Student: What surface of the target does the binder cover?

Tutor: A mostly helical face of an HTH lysR-type domain-containing protein from Tetragenococcus, with adjacent phenylalanines where a helix runs into a loop.

Student: The target sequence is: MKIQDLIYFKHLVDSTSFTKTAETFFVSQPSISLTLKRLEEEFNVQLITRDRTSRNFQLRPEGEILYKNAGKIIDLLTATKQEMDNLETQTVQLGFLPTIGGFYLPKMLPAMSKLTPIYT

The starting binder, a nanobody, is: QVKLEESGGGLVQAGGSLRLSCAASGRDFRFYSMGWFRQTPGKERELVAAIDRDGSDTHYADSVKGRFTISRDNAKSTVYLQMNSLKPEDTAVYYCAATGMLTAKQYWGPGTQVTVSS

In silico complex, binder last:
Amino acid sequence: MKIQDLIYFKHLVDSTSFTKTAETFFVSQPSISLTLKRLEEEFNVQLITRDRTSRNFQLRPEGEILYKNAGKIIDLLTATKQEMDNLETQTVQLGFLPTIGGFYLPKMLPAMSKLTPIYT
Amino acid sequence: QVKLEESGGGLVQAGGSLRLSCAASGRDFRFYSMGWFRQTPGKERELVAAIDRDGSDTHYADSVKGRFTISRDNAKSTVYLQMNSLKPEDTAVYYCAATGMLTAKQYWGPGTQVTVSS
């Protein structure tokens, strides 16, 4: 199982479309079908029931559990990335102010004031 | 966040070749899947070619298989589309795009015009 499989599954359920999910992630529709297979094999369950004639699928109770928890996992990963992005911003904006104990941070202010594309 | 900028578009005769380049700036280029899309007026954007993060898996629209080749150079933060045996129906605006595996967020370049004359 890969984290990407959870991401694909969540979006598959949100869109109810293998094709739209594949388009969202720039992959083939068979790649999304393989994702579902890997998840079902990992958890040893069926996650959906699929009607071959109507292209509808129904989310089984096990699939609902995975969908809910996959959403929480994705939200946590998204928040984690935002904290990392904010750290880059804090480093550029803060300089030495929060640092006590002699840490060296590159002094960015002279370089930034000389570079026109970096406006404050 | 990643910023994308295409180059290499222009006017070319049918049967000719063009190579599109897409330069990415920002961090984490190697973590994005990359794609080339094209759009003609009045039509929805069409995926032309896609390549995964390490270049091991590629996908092409049926209309361009055997003529177009997508590649990437992660050291240069660049993705390429080699377009051979161009046809008038390949005339479109070509967009470079990136999709984040973590957030499904898509980033788009401004597009480059490719015009194939007969």

How do they meet?

Tutor: With sequential numbering along each chain, binder F37, A50, A97, T99 and Q106 surround target F26, while CDR3 also covers target F25. All structures and outcomes here are computed predictions, with no binding measurements behind them.

Student: Binder M101, in CDR3, rests against target Q4. What does M101I do?

Tutor: It is predicted to be neutral. Isoleucine keeps that contact and adds target I7, while binder L102 loses target K81, perhaps an even trade. The starting design remains our baseline, the best so far.

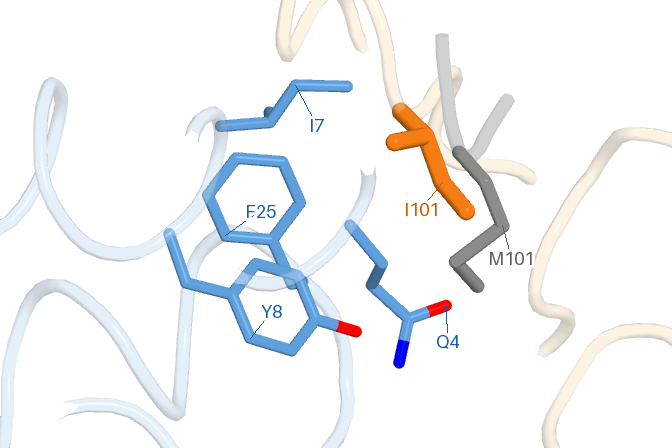
M101I, with the old side chain gray, the new one orange, and target Q4, I7, Y8 and F25 blue. Dashes in these pictures mark polar contacts in a single prediction; the text counts only contacts that most of the models share.

Student: And A104Q, where CDR3 lies against target F25?

Tutor: The modelled interaction holds steady. Glutamine still meets F25, so its extra length apparently adds little.

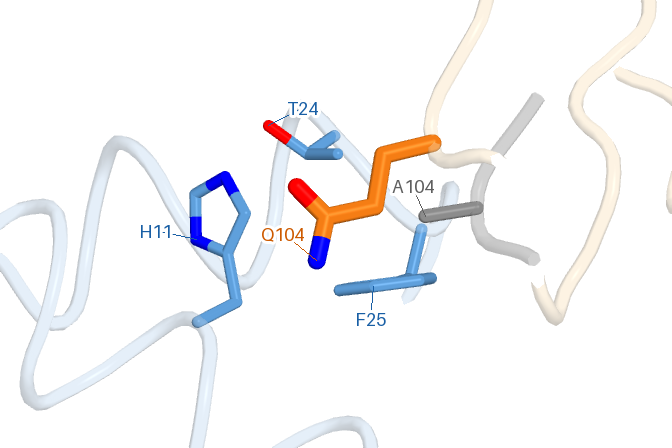
A104Q beside target H11, T24 and F25.

Student: In CDR1, R27 forms salt bridges with target D85 and E88, and G35 grazes target F26. What about R27I/G35K?

Tutor: The modelled interaction gets weaker. No reliable pose emerges, so losing the arginine's charge and crowding F26 with lysine are only possible explanations.

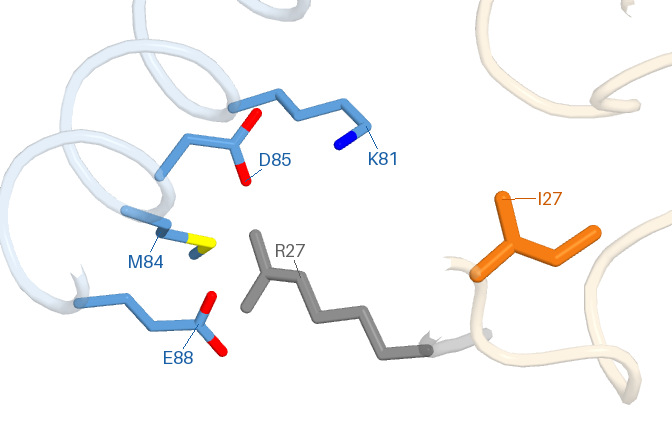
R27I laid onto the earlier pose, near target K81, D85 and E88.

Student: R27Y/H59L replaces that arginine and a CDR2 histidine that skims target S28. What happens?

Tutor: The pair is predicted to be neutral. The salt bridges go, but leucine settles against target V27 and S28, which may compensate.

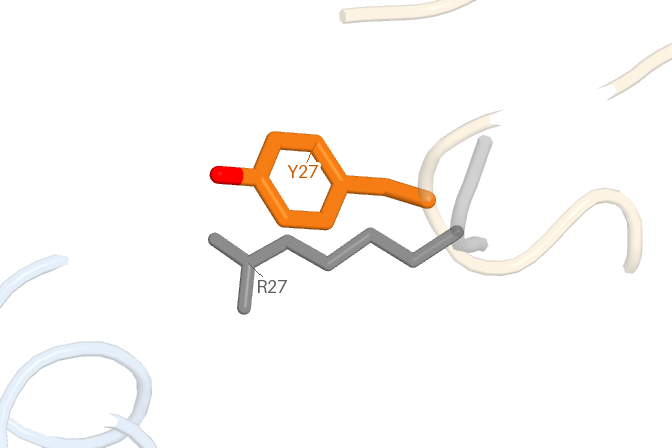
R27Y, with the old binder laid onto the new pose and no target residue close enough to draw.

Student: Binder L102 contacts target L77 and K81, while Q106 touches F26 and hydrogen-bonds to the target's T24 backbone. How does L102F/Q106N fare?

Tutor: Predicted binding is essentially unchanged. Asparagine preserves the glutamine's contacts and phenylalanine keeps L77, while K81 now pairs with binder D28. Both mutations seem conservative enough.

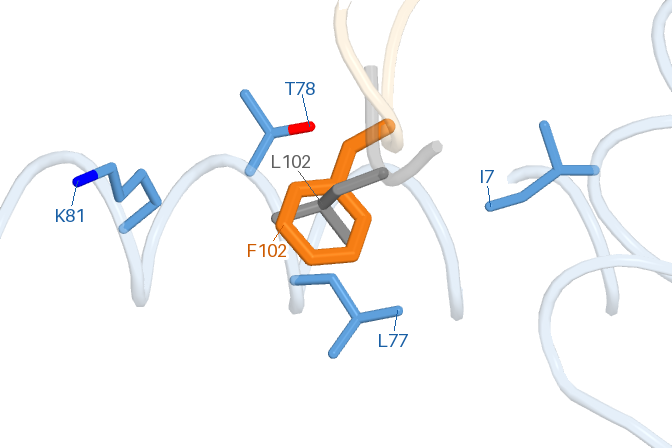
L102F among target I7, L77, T78 and K81.

Student: What if A97W enlarges the CDR3 alanine against target F26?

Tutor: That is predicted to be deleterious. The binder cannot be placed with confidence; tryptophan probably takes space that F26 needs.

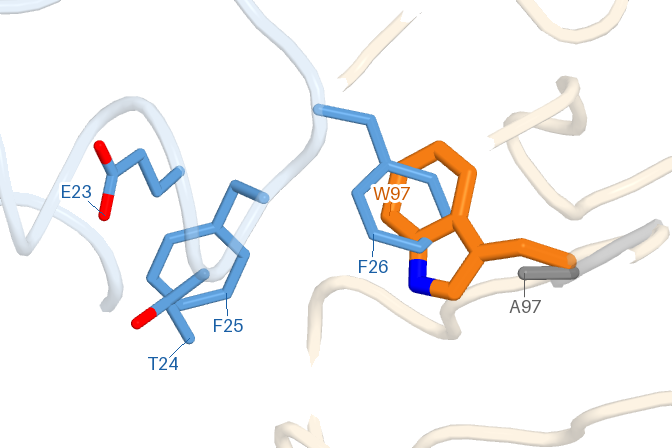
A97W laid onto the earlier pose, near target E23, T24, F25 and F26.

Student: Binder S33, in CDR1, only brushes target F26. What does S33N do?

Tutor: The modelled interaction gets much stronger, and this variant becomes the baseline. Asparagine hydrogen-bonds to target Y8 and the F25 backbone, its amide probably reaching partners that serine cannot. Binder D28 also pairs with target K81, and binder M101 meets F25.

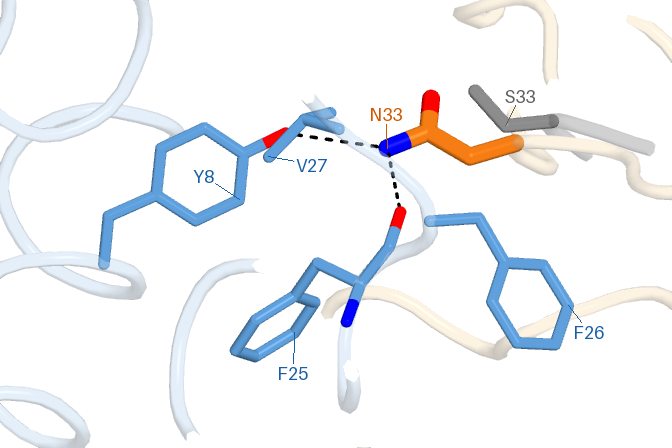
S33N beside target Y8, F25, F26 and V27.

Student: How about D28E/A104Y, changing that partner of target K81 and the alanine on target F25?

Tutor: The modelled interaction weakens. Glutamate keeps the salt bridge and tyrosine contacts target H11, T24 and F25, but binder M101 loses F25. The large ring may disturb CDR3's fit despite touching more.

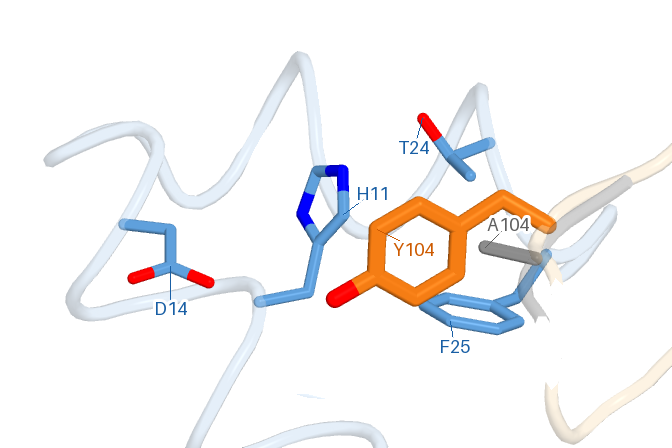
A104Y near target H11, D14, T24 and F25.

Student: N33M/I51F changes the hydrogen-bonding asparagine and a CDR2 residue at the fringe of target F26. The result?

Tutor: It is predicted to be strongly deleterious. Neither new side chain engages the target firmly, and CDR2 loses contacts with target S28 and S31. Methionine's inability to replace the amide's hydrogen bonds likely matters, though I51F may contribute.

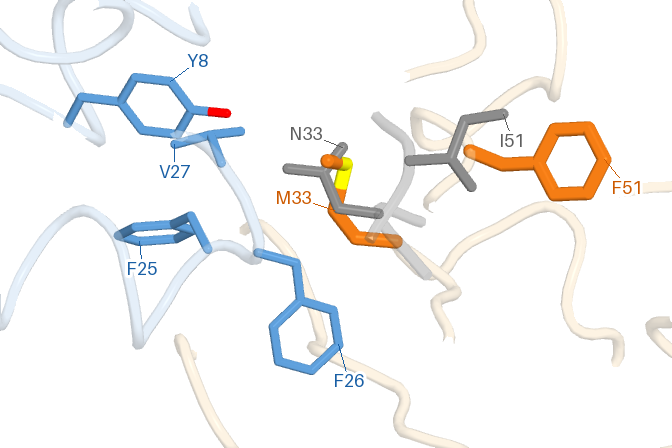
N33M/I51F with target Y8, F25, F26 and V27.

Student: Binder R27 currently pairs with target E88, and Q106 holds the target's T24 backbone. What about R27Y/Q106R?

Tutor: This gives a weaker modelled interaction. R106 stays on target F26 but bonds to the E23 backbone instead, and binder positions 27 and 28 lose their salt bridges. Either change could be responsible.

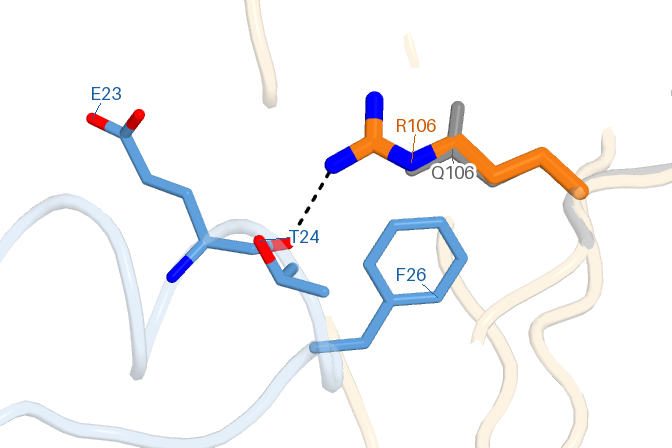
Q106R near target E23, T24 and F26.

Student: In CDR2, A50 sits against target F26 and D52 hardly reaches target V27. And A50N/D52K?

Tutor: The modelled interaction gets far weaker. The new residues contact F26 and V27 respectively, but binder M101 loses target Y8 and F25. A polar amide may suit the F26 ring poorly, or the charge reversal may unsettle the loops.

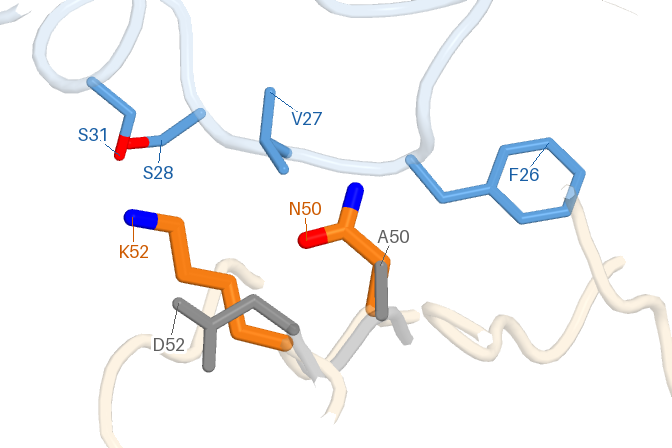
A50N/D52K beside target F26, V27, S28 and S31.

Student: Binder T99 touches target F25 and F26 and bonds to the T24 backbone; binder L102 touches target L77. What does T99V/L102F do?

Tutor: It is predicted to be beneficial, so both mutations join the baseline. Valine gives up the hydrogen bond but keeps both rings, while phenylalanine spans target I7 and L77. Broader hydrophobic contact plausibly helps, though neither mutation is tested alone.

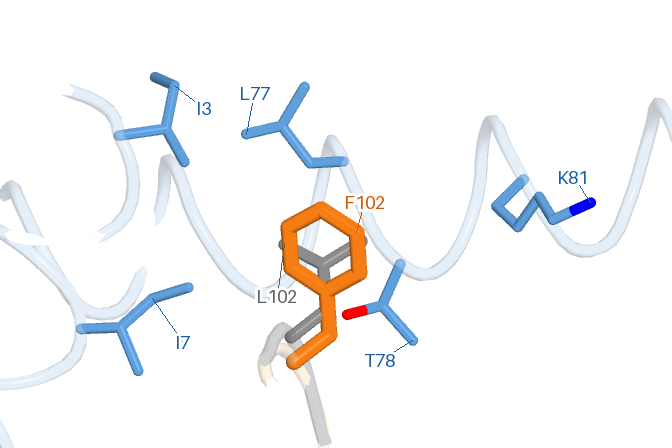
L102F among target I3, I7, L77, T78 and K81.

Student: Take R27N/A97Y, at the arginine bridging to target D85 and E88 and the alanine on target F26.

Tutor: The prediction is strongly deleterious. Asparagine has no lasting target contact, and tyrosine still meets F26 but may crowd it. A new salt bridge from binder D54 to target K2 apparently cannot compensate.

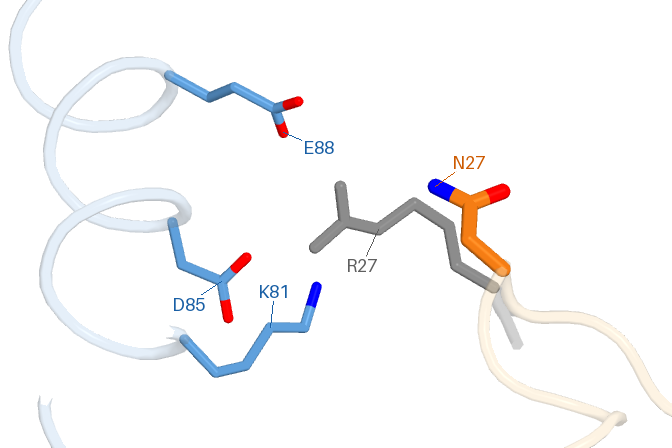
R27N near target K81, D85 and E88.

Student: R53, in CDR2, hydrogen-bonds to target Q4. What about R53K?

Tutor: That is predicted to be neutral and is not kept. Lysine scarcely reaches Q4, suggesting the bond contributes little.

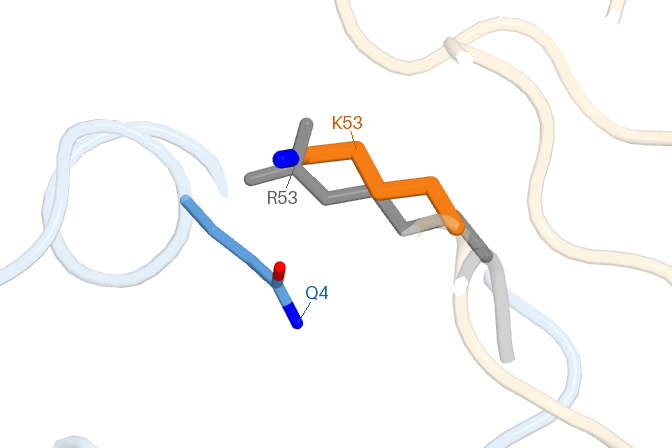
R53K beside target Q4.

Student: N33L/G35R replaces the asparagine bonded to target Y8 and F25, and the glycine near target F26. What follows?

Tutor: A much weaker modelled interaction. There is no trustworthy pose to interpret, but leucine's side chain cannot hydrogen-bond, and arginine may not fit beside F26.

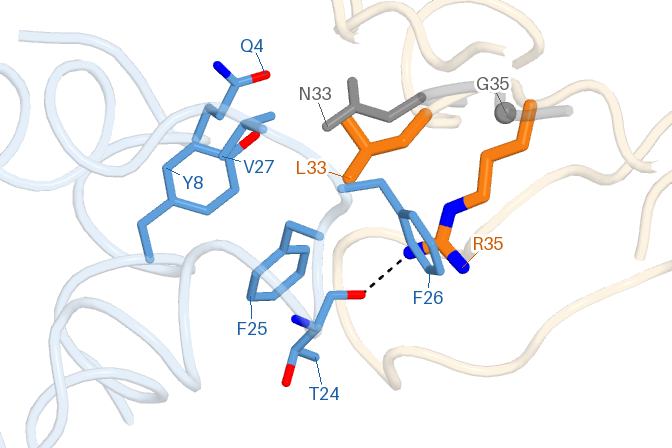
N33L/G35R with target Y8, F25, F26 and V27.

Student: Binder V99 contacts target F25 and F26, and binder M101 contacts target Y8 and F25. How does V99A/M101I fare?

Tutor: The modelled interaction gets stronger, making this the baseline. Alanine retains both rings, isoleucine touches the target only lightly, and binder framework residue W108 now reaches F26. Less bulk may let the binder settle closer, but the contacts don't fully explain the gain.

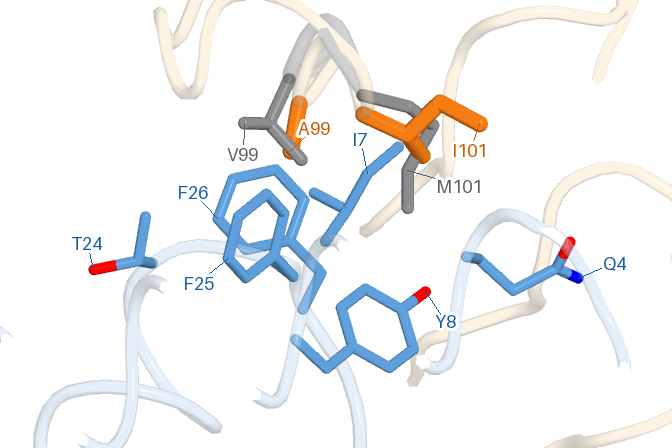
V99A/M101I near target Q4, I7, Y8, F25 and F26.

Student: And N33L/F102R, at the asparagine holding target Y8 and F25 and the ring on target I7 and L77?

Tutor: It is predicted to be highly deleterious. Leucine touches F25 without the hydrogen bonds; arginine keeps L77 and bonds to target T78 but leaves I7. Each site probably receives less suitable chemistry.

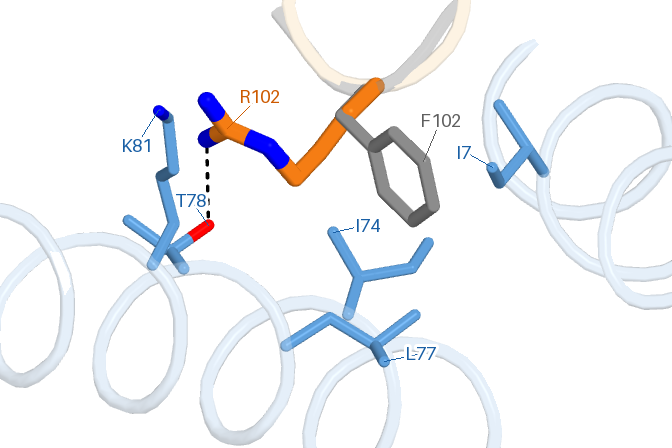
F102R among target I7, I74, L77, T78 and K81.

Student: N33D/I101T alters the same asparagine and the isoleucine skimming target Q4, I7, Y8 and F25. What happens?

Tutor: The modelled interaction weakens sharply, and the pose is uncertain. Aspartate resembles asparagine in shape but is charged and lacks its side-chain hydrogen-bond donor. That may be the cause, although threonine could share the blame.

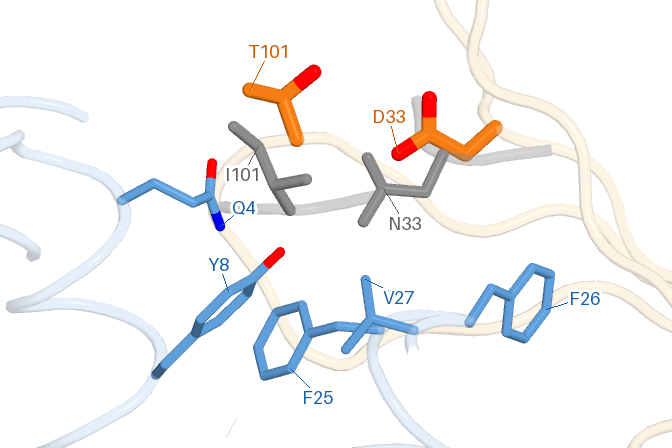
N33D/I101T beside target Q4, Y8, F25 and F26.

Student: Binder F31 leans on target K81, and binder A104 on target F25. What about F31L/A104G?

Tutor: The predicted effect is neutral, so the baseline stands. Both contacts fade, perhaps offset by a new hydrogen bond from the binder's I101 backbone to target Q4.

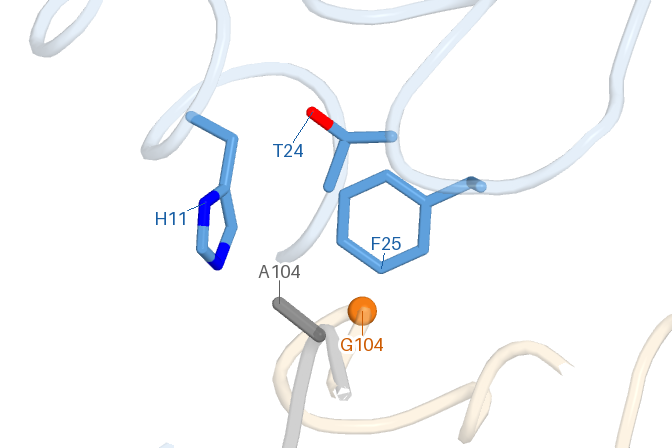
A104G near target H11, T24 and F25.

Student: Which design comes out best overall?

Tutor: The one carrying S33N/T99A/M101I/L102F, whose modelled interaction is far stronger than the starting design's. Its sequence is: QVKLEESGGGLVQAGGSLRLSCAASGRDFRFYNMGWFRQTPGKERELVAAIDRDGSDTHYADSVKGRFTISRDNAKSTVYLQMNSLKPEDTAVYYCAAAGIFTAKQYWGPGTQVTVSS

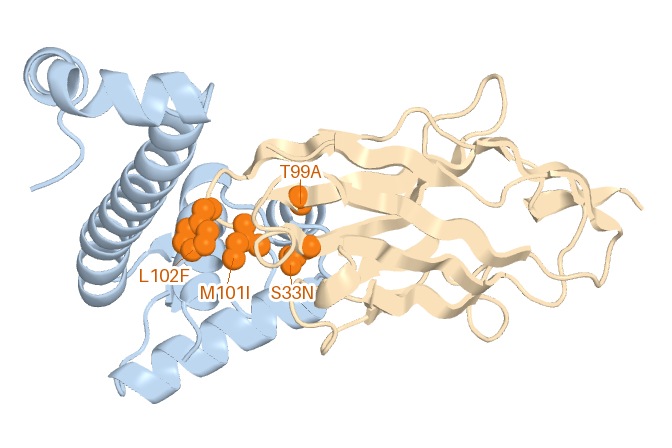
The final complex, with the target pale blue, the binder pale orange and the side chains that differ from the start as orange spheres.

Student: So what does this target want from a binder?

Tutor: The predictions favor a pocket around target F26, lined by small A50, A97 and A99, aromatic F37 and W108, and Q106, whose amide holds the target backbone. The clearest preference is asparagine at binder position 33, bonding to target Y8 and the F25 backbone. The favored design also has a hydrophobic residue at 102 facing target I7 and L77, with binder R27 and D28 complementing target D85 and K81.

They argue against bulk at binder position 97. From paired mutations only, they also suggest avoiding replacements for N33, long charged residues at 35 or 102, and added polarity at 50 with charge reversal at 52.